Reshaping a nanobody against a PIN domain protein

The starting design is a nanobody modelled against a PIN domain-containing protein from Actinomycetes, and all three of its CDR loops reach the target.

Target sequence: MGVTWLLDTHVLLWLLSDPGRLPETWRTRLADPGSTLVVSAASALEVATKERLGKLRVPGLVAGWDAHLRSAGMDPLSITSRHATVAGTLDWEHRDPFDRLLVAQAQCEAHTLLTVDRTILAYSDVATATW

Starting nanobody: QVQLQESGGGLVQAGGSLRLSCAASGRIRLLYAMGWFRQAPGKEREFVAAIKWFGGDTKYVDSVKGRFTISRDNSKNTVYLEMNSLKPEDTAVYYCGAMLPSSSFSTDPSDYNYWGQGTQVTVSS

Residues are numbered sequentially along each chain, not by an antibody scheme. In CDR1, R27 rests against target P33, and R29 lies over target A31 and L37 while hydrogen bonding to the backbone of target D32 and S35. The binder's L30 meets target L30, A31 and L37 and makes a backbone hydrogen bond with target A72. Y32 of CDR1 and P101 of CDR3 both lean on target P19.

In CDR2, F54 covers a largely nonpolar patch formed by target L16, S17, L61 and H68, and W53 hydrogen bonds to target S71. Framework residue N74 adds a hydrogen bond to target H68.

All structures and effects described here come from computational predictions scored at the interface, with nothing measured. Each step is compared with the template, meaning the best design up to that point.

1. Q: What does S102K+S103N do in CDR3?

A: It is predicted to impair binding. Both serines sit at the rim, grazing target G20 and R27, and the variant cannot be placed reliably. A lysine near target R27 could bring charge repulsion, but the two mutations cannot be judged separately.

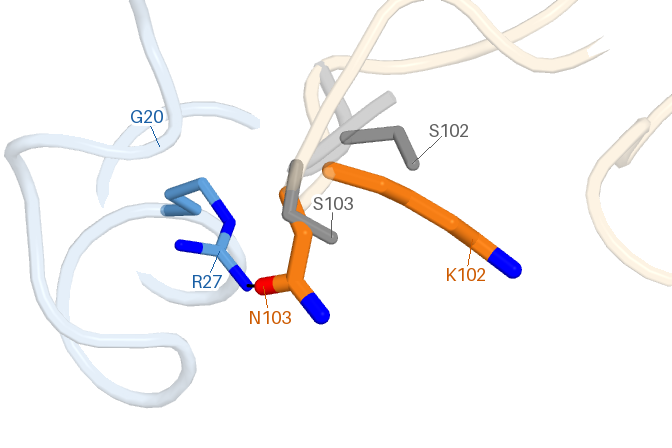
S102K+S103N near target G20 and R27, with old side chains in gray, new ones in orange and target residues in blue. Here and below, any dashes link polar atoms that lie close in one sampled model; the text counts only contacts that most of the models share.

2. Q: How does Y32G+S102D, spanning CDR1 and CDR3, fare?

A: The predicted effect is strongly negative, and no dependable binding mode emerges. Aspartate might seem a natural partner for target R27, but glycine removes the ring that rests on target P19. That loss is a plausible cause, though the aspartate may contribute.

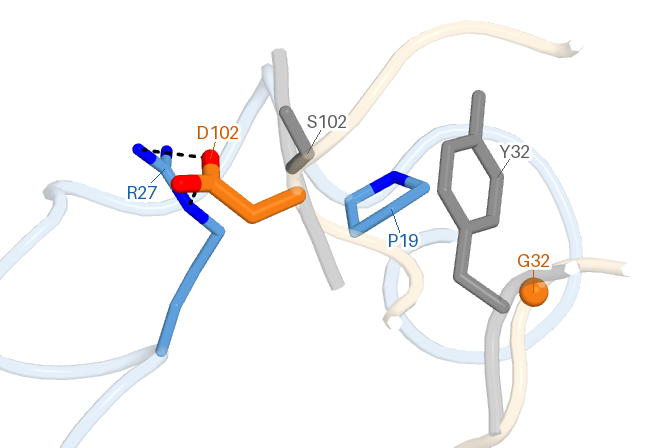
S102D+Y32G with target P19 and R27.

3. Q: What about Y32P+F54L, which replaces two aromatic residues?

A: This variant is predicted to bind much more weakly. Its placement is uncertain, so the new contacts are unknown. The pair removes the rings from target P19 and from the patch around target L16 at once, and proline may also distort CDR1.

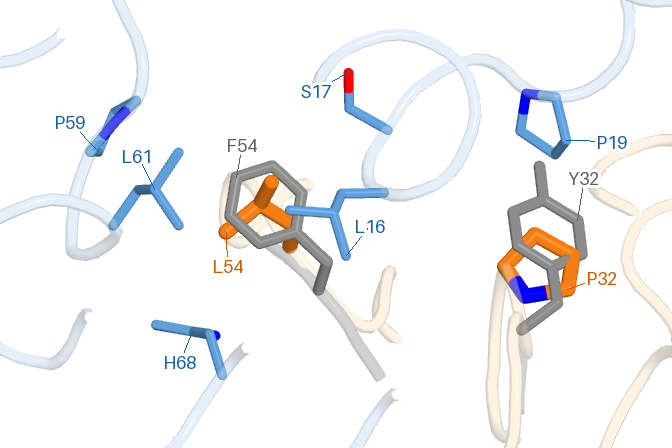
F54L+Y32P with target L16, S17, P19, P59, L61 and H68.

4. Q: What happens with F54V+S102N, in CDR2 and CDR3?

A: It is predicted to bind more tightly and becomes the template. V54 keeps target L16, S17 and H68 but gives up L61, while N102 stays as peripheral as the serine was. Elsewhere, K52 gains a hydrogen bond to the backbone of target S17, and R29 gains one to the backbone of target A31 plus a contact with target P33. A compact valine may let the loops settle differently, although neither mutation is tested alone.

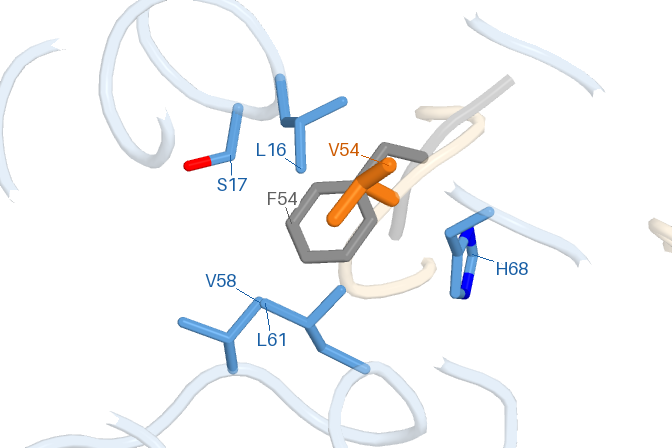
F54V with target L16, S17, V58, L61 and H68.

5. Q: How does CDR2 respond to K52E+G55M?

A: The result is inferior by the score. M55 reaches target S17, whereas the glycine only skims target V58 and P59, but E52 loses the hydrogen bond to the target S17 backbone. Glutamate cannot donate to a backbone carbonyl as lysine can, and the new methionine contact may not make up for that.

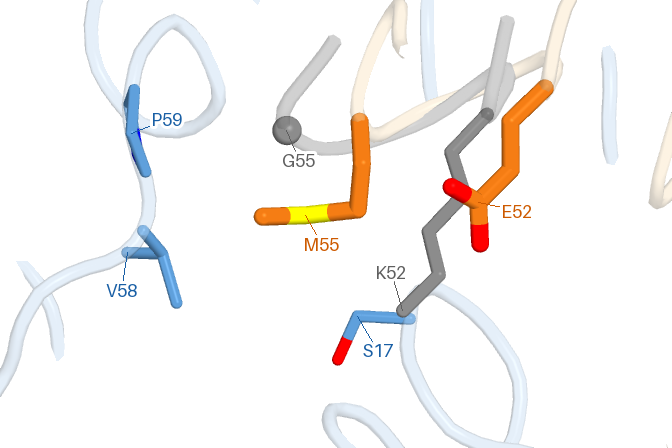
G55M+K52E with target S17, V58 and P59.

6. Q: What comes of Y32P+N102Y, in CDR1 and CDR3?

A: It is predicted to impair binding severely, with no trustworthy docked structure. In the template, Y32 lies against target S17 and P19, while N102 only brushes that area. A tyrosine at the rim apparently cannot stand in for the one removed from CDR1.

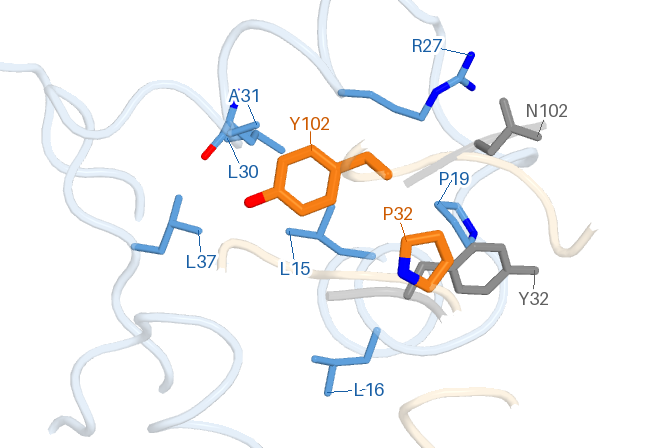
N102Y+Y32P laid onto the earlier design's pose, with target L15, L16, P19, R27, L30, A31 and L37.

7. Q: What do the two threonines of V54T+S103T do?

A: Their predicted effect is strongly negative, and the binder's position becomes uncertain. Threonine has nearly the shape of valine but swaps a methyl for a hydroxyl, which probably suits the surface at target L16 poorly. S103 has little contact to lose, yet its mutation cannot be ruled out as a cause.

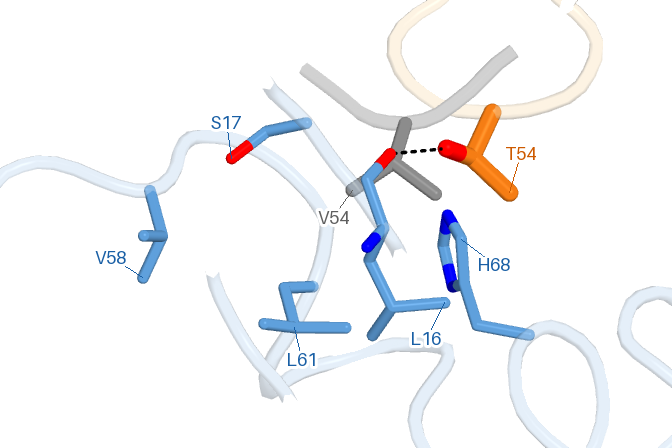
V54T with target L16, S17, V58, L61 and H68.

8. Q: What follows from W53V in CDR2?

A: It is predicted to improve binding and is carried forward as the template. By now W53 no longer makes its starting hydrogen bond and only grazes target H68 and S71. V53 just brushes target H68, and R29 loses its bond to the target A31 backbone. These contacts do not explain the gain, though the bulky indole seems dispensable.

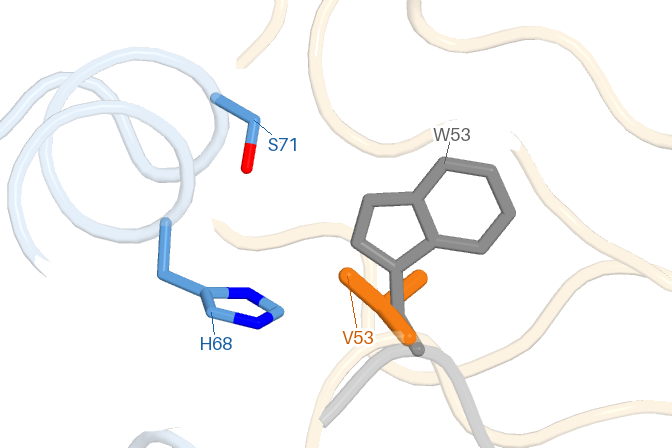
W53V with target H68 and S71.

9. Q: How does I28P+L100R, in CDR1 and CDR3, compare?

A: It is superior by the score and takes over as the template. P28 only skirts target R70 through G73, much as the isoleucine did, and position 100 has no consistent target contact before or after. The changes appear in other binder residues. R29 gains a backbone-to-backbone hydrogen bond with target S71, N74 meets target A67, and P101 meets target L15. In exchange, R27 leaves target P33, and R29 loses target A31 and a bond to the backbone of target L30. Proline may hold CDR1 in a useful shape, but the credit belongs to the pair.

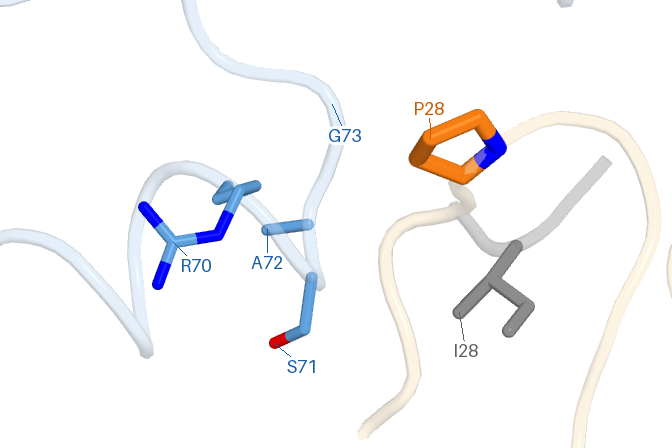
I28P with target R70, S71, A72 and G73.

10. Q: What does Y32F do in CDR1?

A: The predicted effect is neutral, so the template keeps its tyrosine. F32 still rests on target P19 and also meets target S17. Aromatic faces pair well with proline rings, and the ring, more than the hydroxyl, appears to be what counts here.

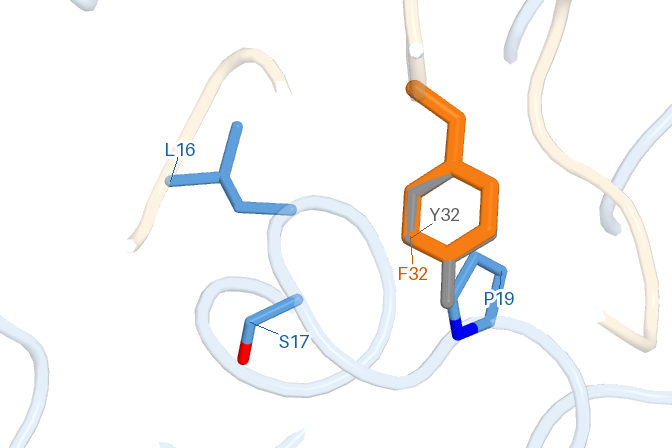
Y32F with target L16, S17 and P19.

11. Q: How does V54L fare in CDR2?

A: It is predicted to bind more weakly. In the current template V54 contacts target L16, L61 and H68, and leucine keeps these while adding target S17 and V58. However, the hydrogen bonds from R29 to target S71 and from N74 to target H68 disappear, as does P101's contact with target R27. The longer side chain may nudge the binder out of position, gaining locally at the expense of the wider interface.

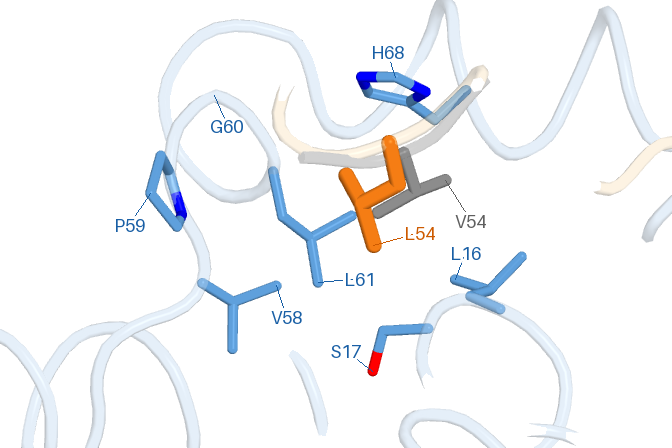
V54L with target L16, S17, V58, P59, G60, L61 and H68.

12. Q: What is the effect of Y32A+V54P, across CDR1 and CDR2?

A: The variant is far inferior by the score and has no reliable predicted placement. Alanine is probably too short to cover target P19, and proline constrains the backbone where valine meets target L16, L61 and H68. Either could be responsible.

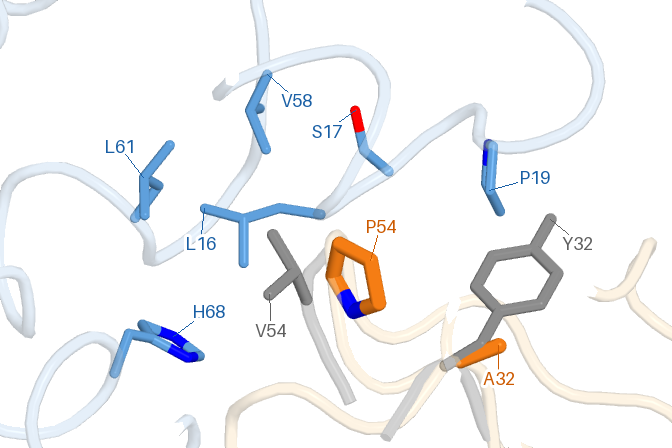
V54P+Y32A laid onto the earlier design's pose, with target L16, S17, P19, V58, L61 and H68.

13. Q: What about G55E+N102G, which removes one glycine and introduces another?

A: It is predicted to bind much more weakly. E55 reaches target S17, G102 remains peripheral, and the binder's L30 gains contacts with target L30 and L37. Yet the three contacts gained in step 9, to target S71, A67 and L15, all vanish. As in step 5, a side chain at 55 accompanies a setback, perhaps because this turn needs glycine's flexibility, but both cases involve a second mutation.

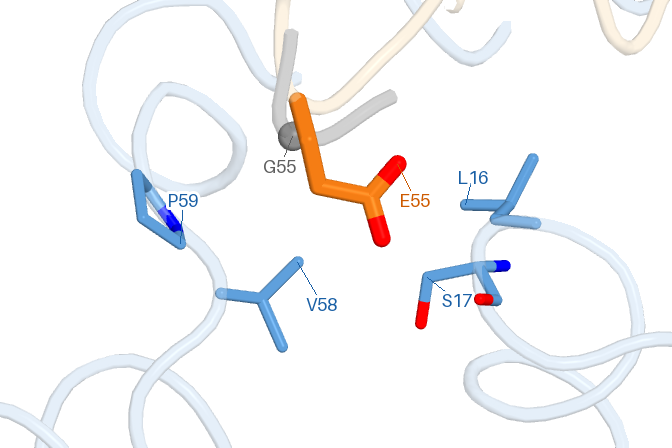
G55E with target L16, S17, V58 and P59.

14. Q: What does one extra carbon do in V54I?

A: It is predicted to impair binding sharply. I54 keeps target L16 and H68 but loses L61, and N74 comes away from target A67. Those losses seem small for so large an effect. Together with the leucine result, they suggest a site that is sensitive to size and shape as well as hydrophobicity.

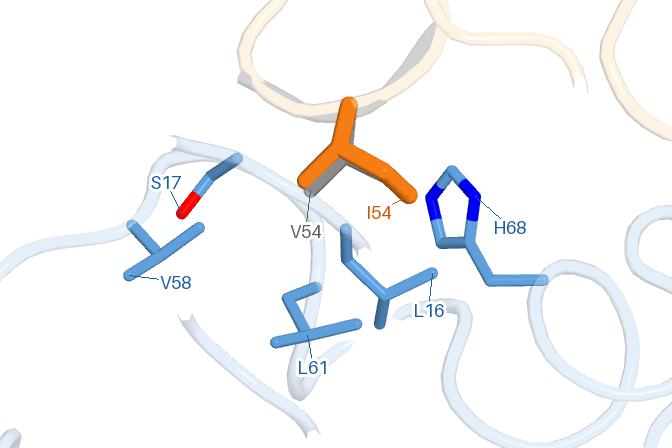
V54I with target L16, S17, V58, L61 and H68.

15. Q: How does Y32W play out in CDR1?

A: The predicted effect is negative. W32 stays on target P19 and adds a hydrogen bond to the target L16 backbone. R29 shifts toward target L30, A31 and D32, giving up target P33 and the backbone bond with target S71, while P101 loses target R27. The larger ring system seems to displace CDR1, outweighing the new hydrogen bonds.

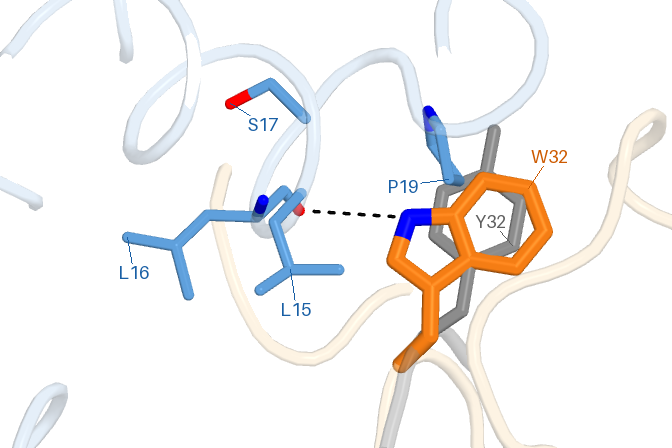
Y32W with target L15, L16, S17 and P19.

16. Q: What does N102Y do on its own in CDR3?

A: It is predicted to bind more weakly. Like the asparagine, Y102 only skims target P19, G20 and R27, so the added bulk buys no firm contact. The backbone bond between R29 and target S71 is lost again, although the contacts do not show how a CDR3 mutation causes this.

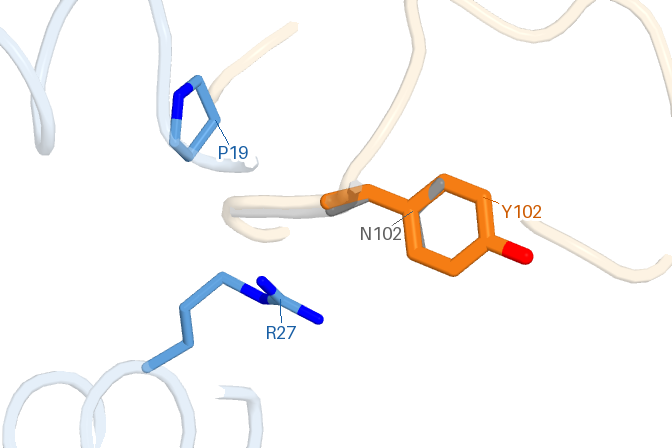
N102Y with target P19 and R27.

17. Q: What happens with L30H+V53P, in CDR1 and CDR2?

A: The predicted effect is strongly negative, and no convincing complex forms in the model. The binder's L30 lies against target L15 in the template, a nonpolar setting that probably disfavors histidine. V53 makes little contact, but proline there could bend the loop that carries V54.

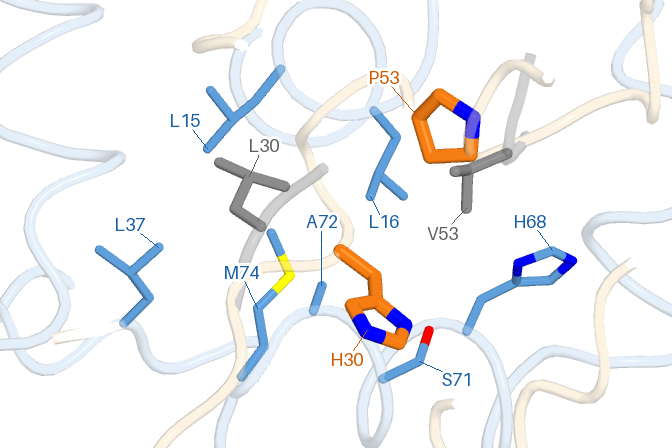
L30H+V53P with target L15, L16, L37, H68, S71, A72 and M74.

The best design overall is the template from step 9, carrying I28P+W53V+F54V+L100R+S102N. It is predicted to bind much more tightly than the starting design, and its interface is modelled with confidence.

Final nanobody: QVQLQESGGGLVQAGGSLRLSCAASGRPRLLYAMGWFRQAPGKEREFVAAIKVVGGDTKYVDSVKGRFTISRDNSKNTVYLEMNSLKPEDTAVYYCGAMRPNSSFSTDPSDYNYWGQGTQVTVSS

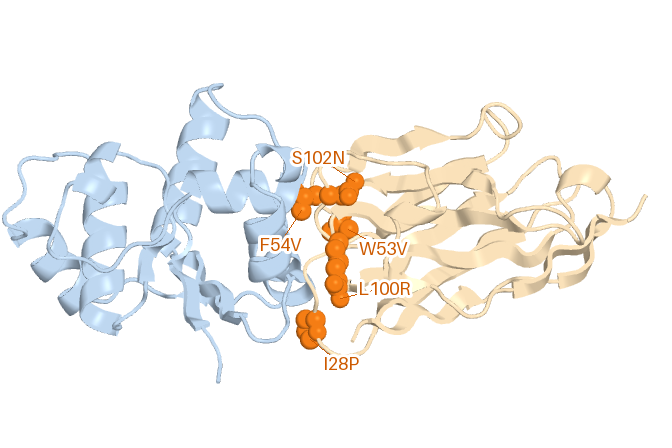
The whole final complex, with the target in pale blue, the binder in pale orange and side chains that differ from the start as orange spheres.

So what does this target want? The predictions favor a compact, nonpolar valine at binder position 54, against target L16, L61 and H68, and a single aromatic ring, tyrosine or phenylalanine, at position 32 over target P19. The binder's L30 and P101 supply nonpolar contact with target L15, and P101 also reaches target P19 and R27. Two hydrogen bonds complete the interface: one from the R29 backbone to target S71, which is missing in several variants predicted to be weaker, and one from N74 to target H68. Valine is preferred over tryptophan at 53, while P28, R100 and N102 are supported only as parts of paired mutations.

The predictions argue against extra bulk: leucine or isoleucine at 54, tryptophan at 32 and tyrosine at 102. Less certainly, because the evidence comes from pairs, they also discourage removing the ring at 32, putting polar residues at 30 or 54, placing proline at 32, 53 or 54, and replacing K52 or G55. A new local contact appears worthwhile only when the rest of the interface stays in place.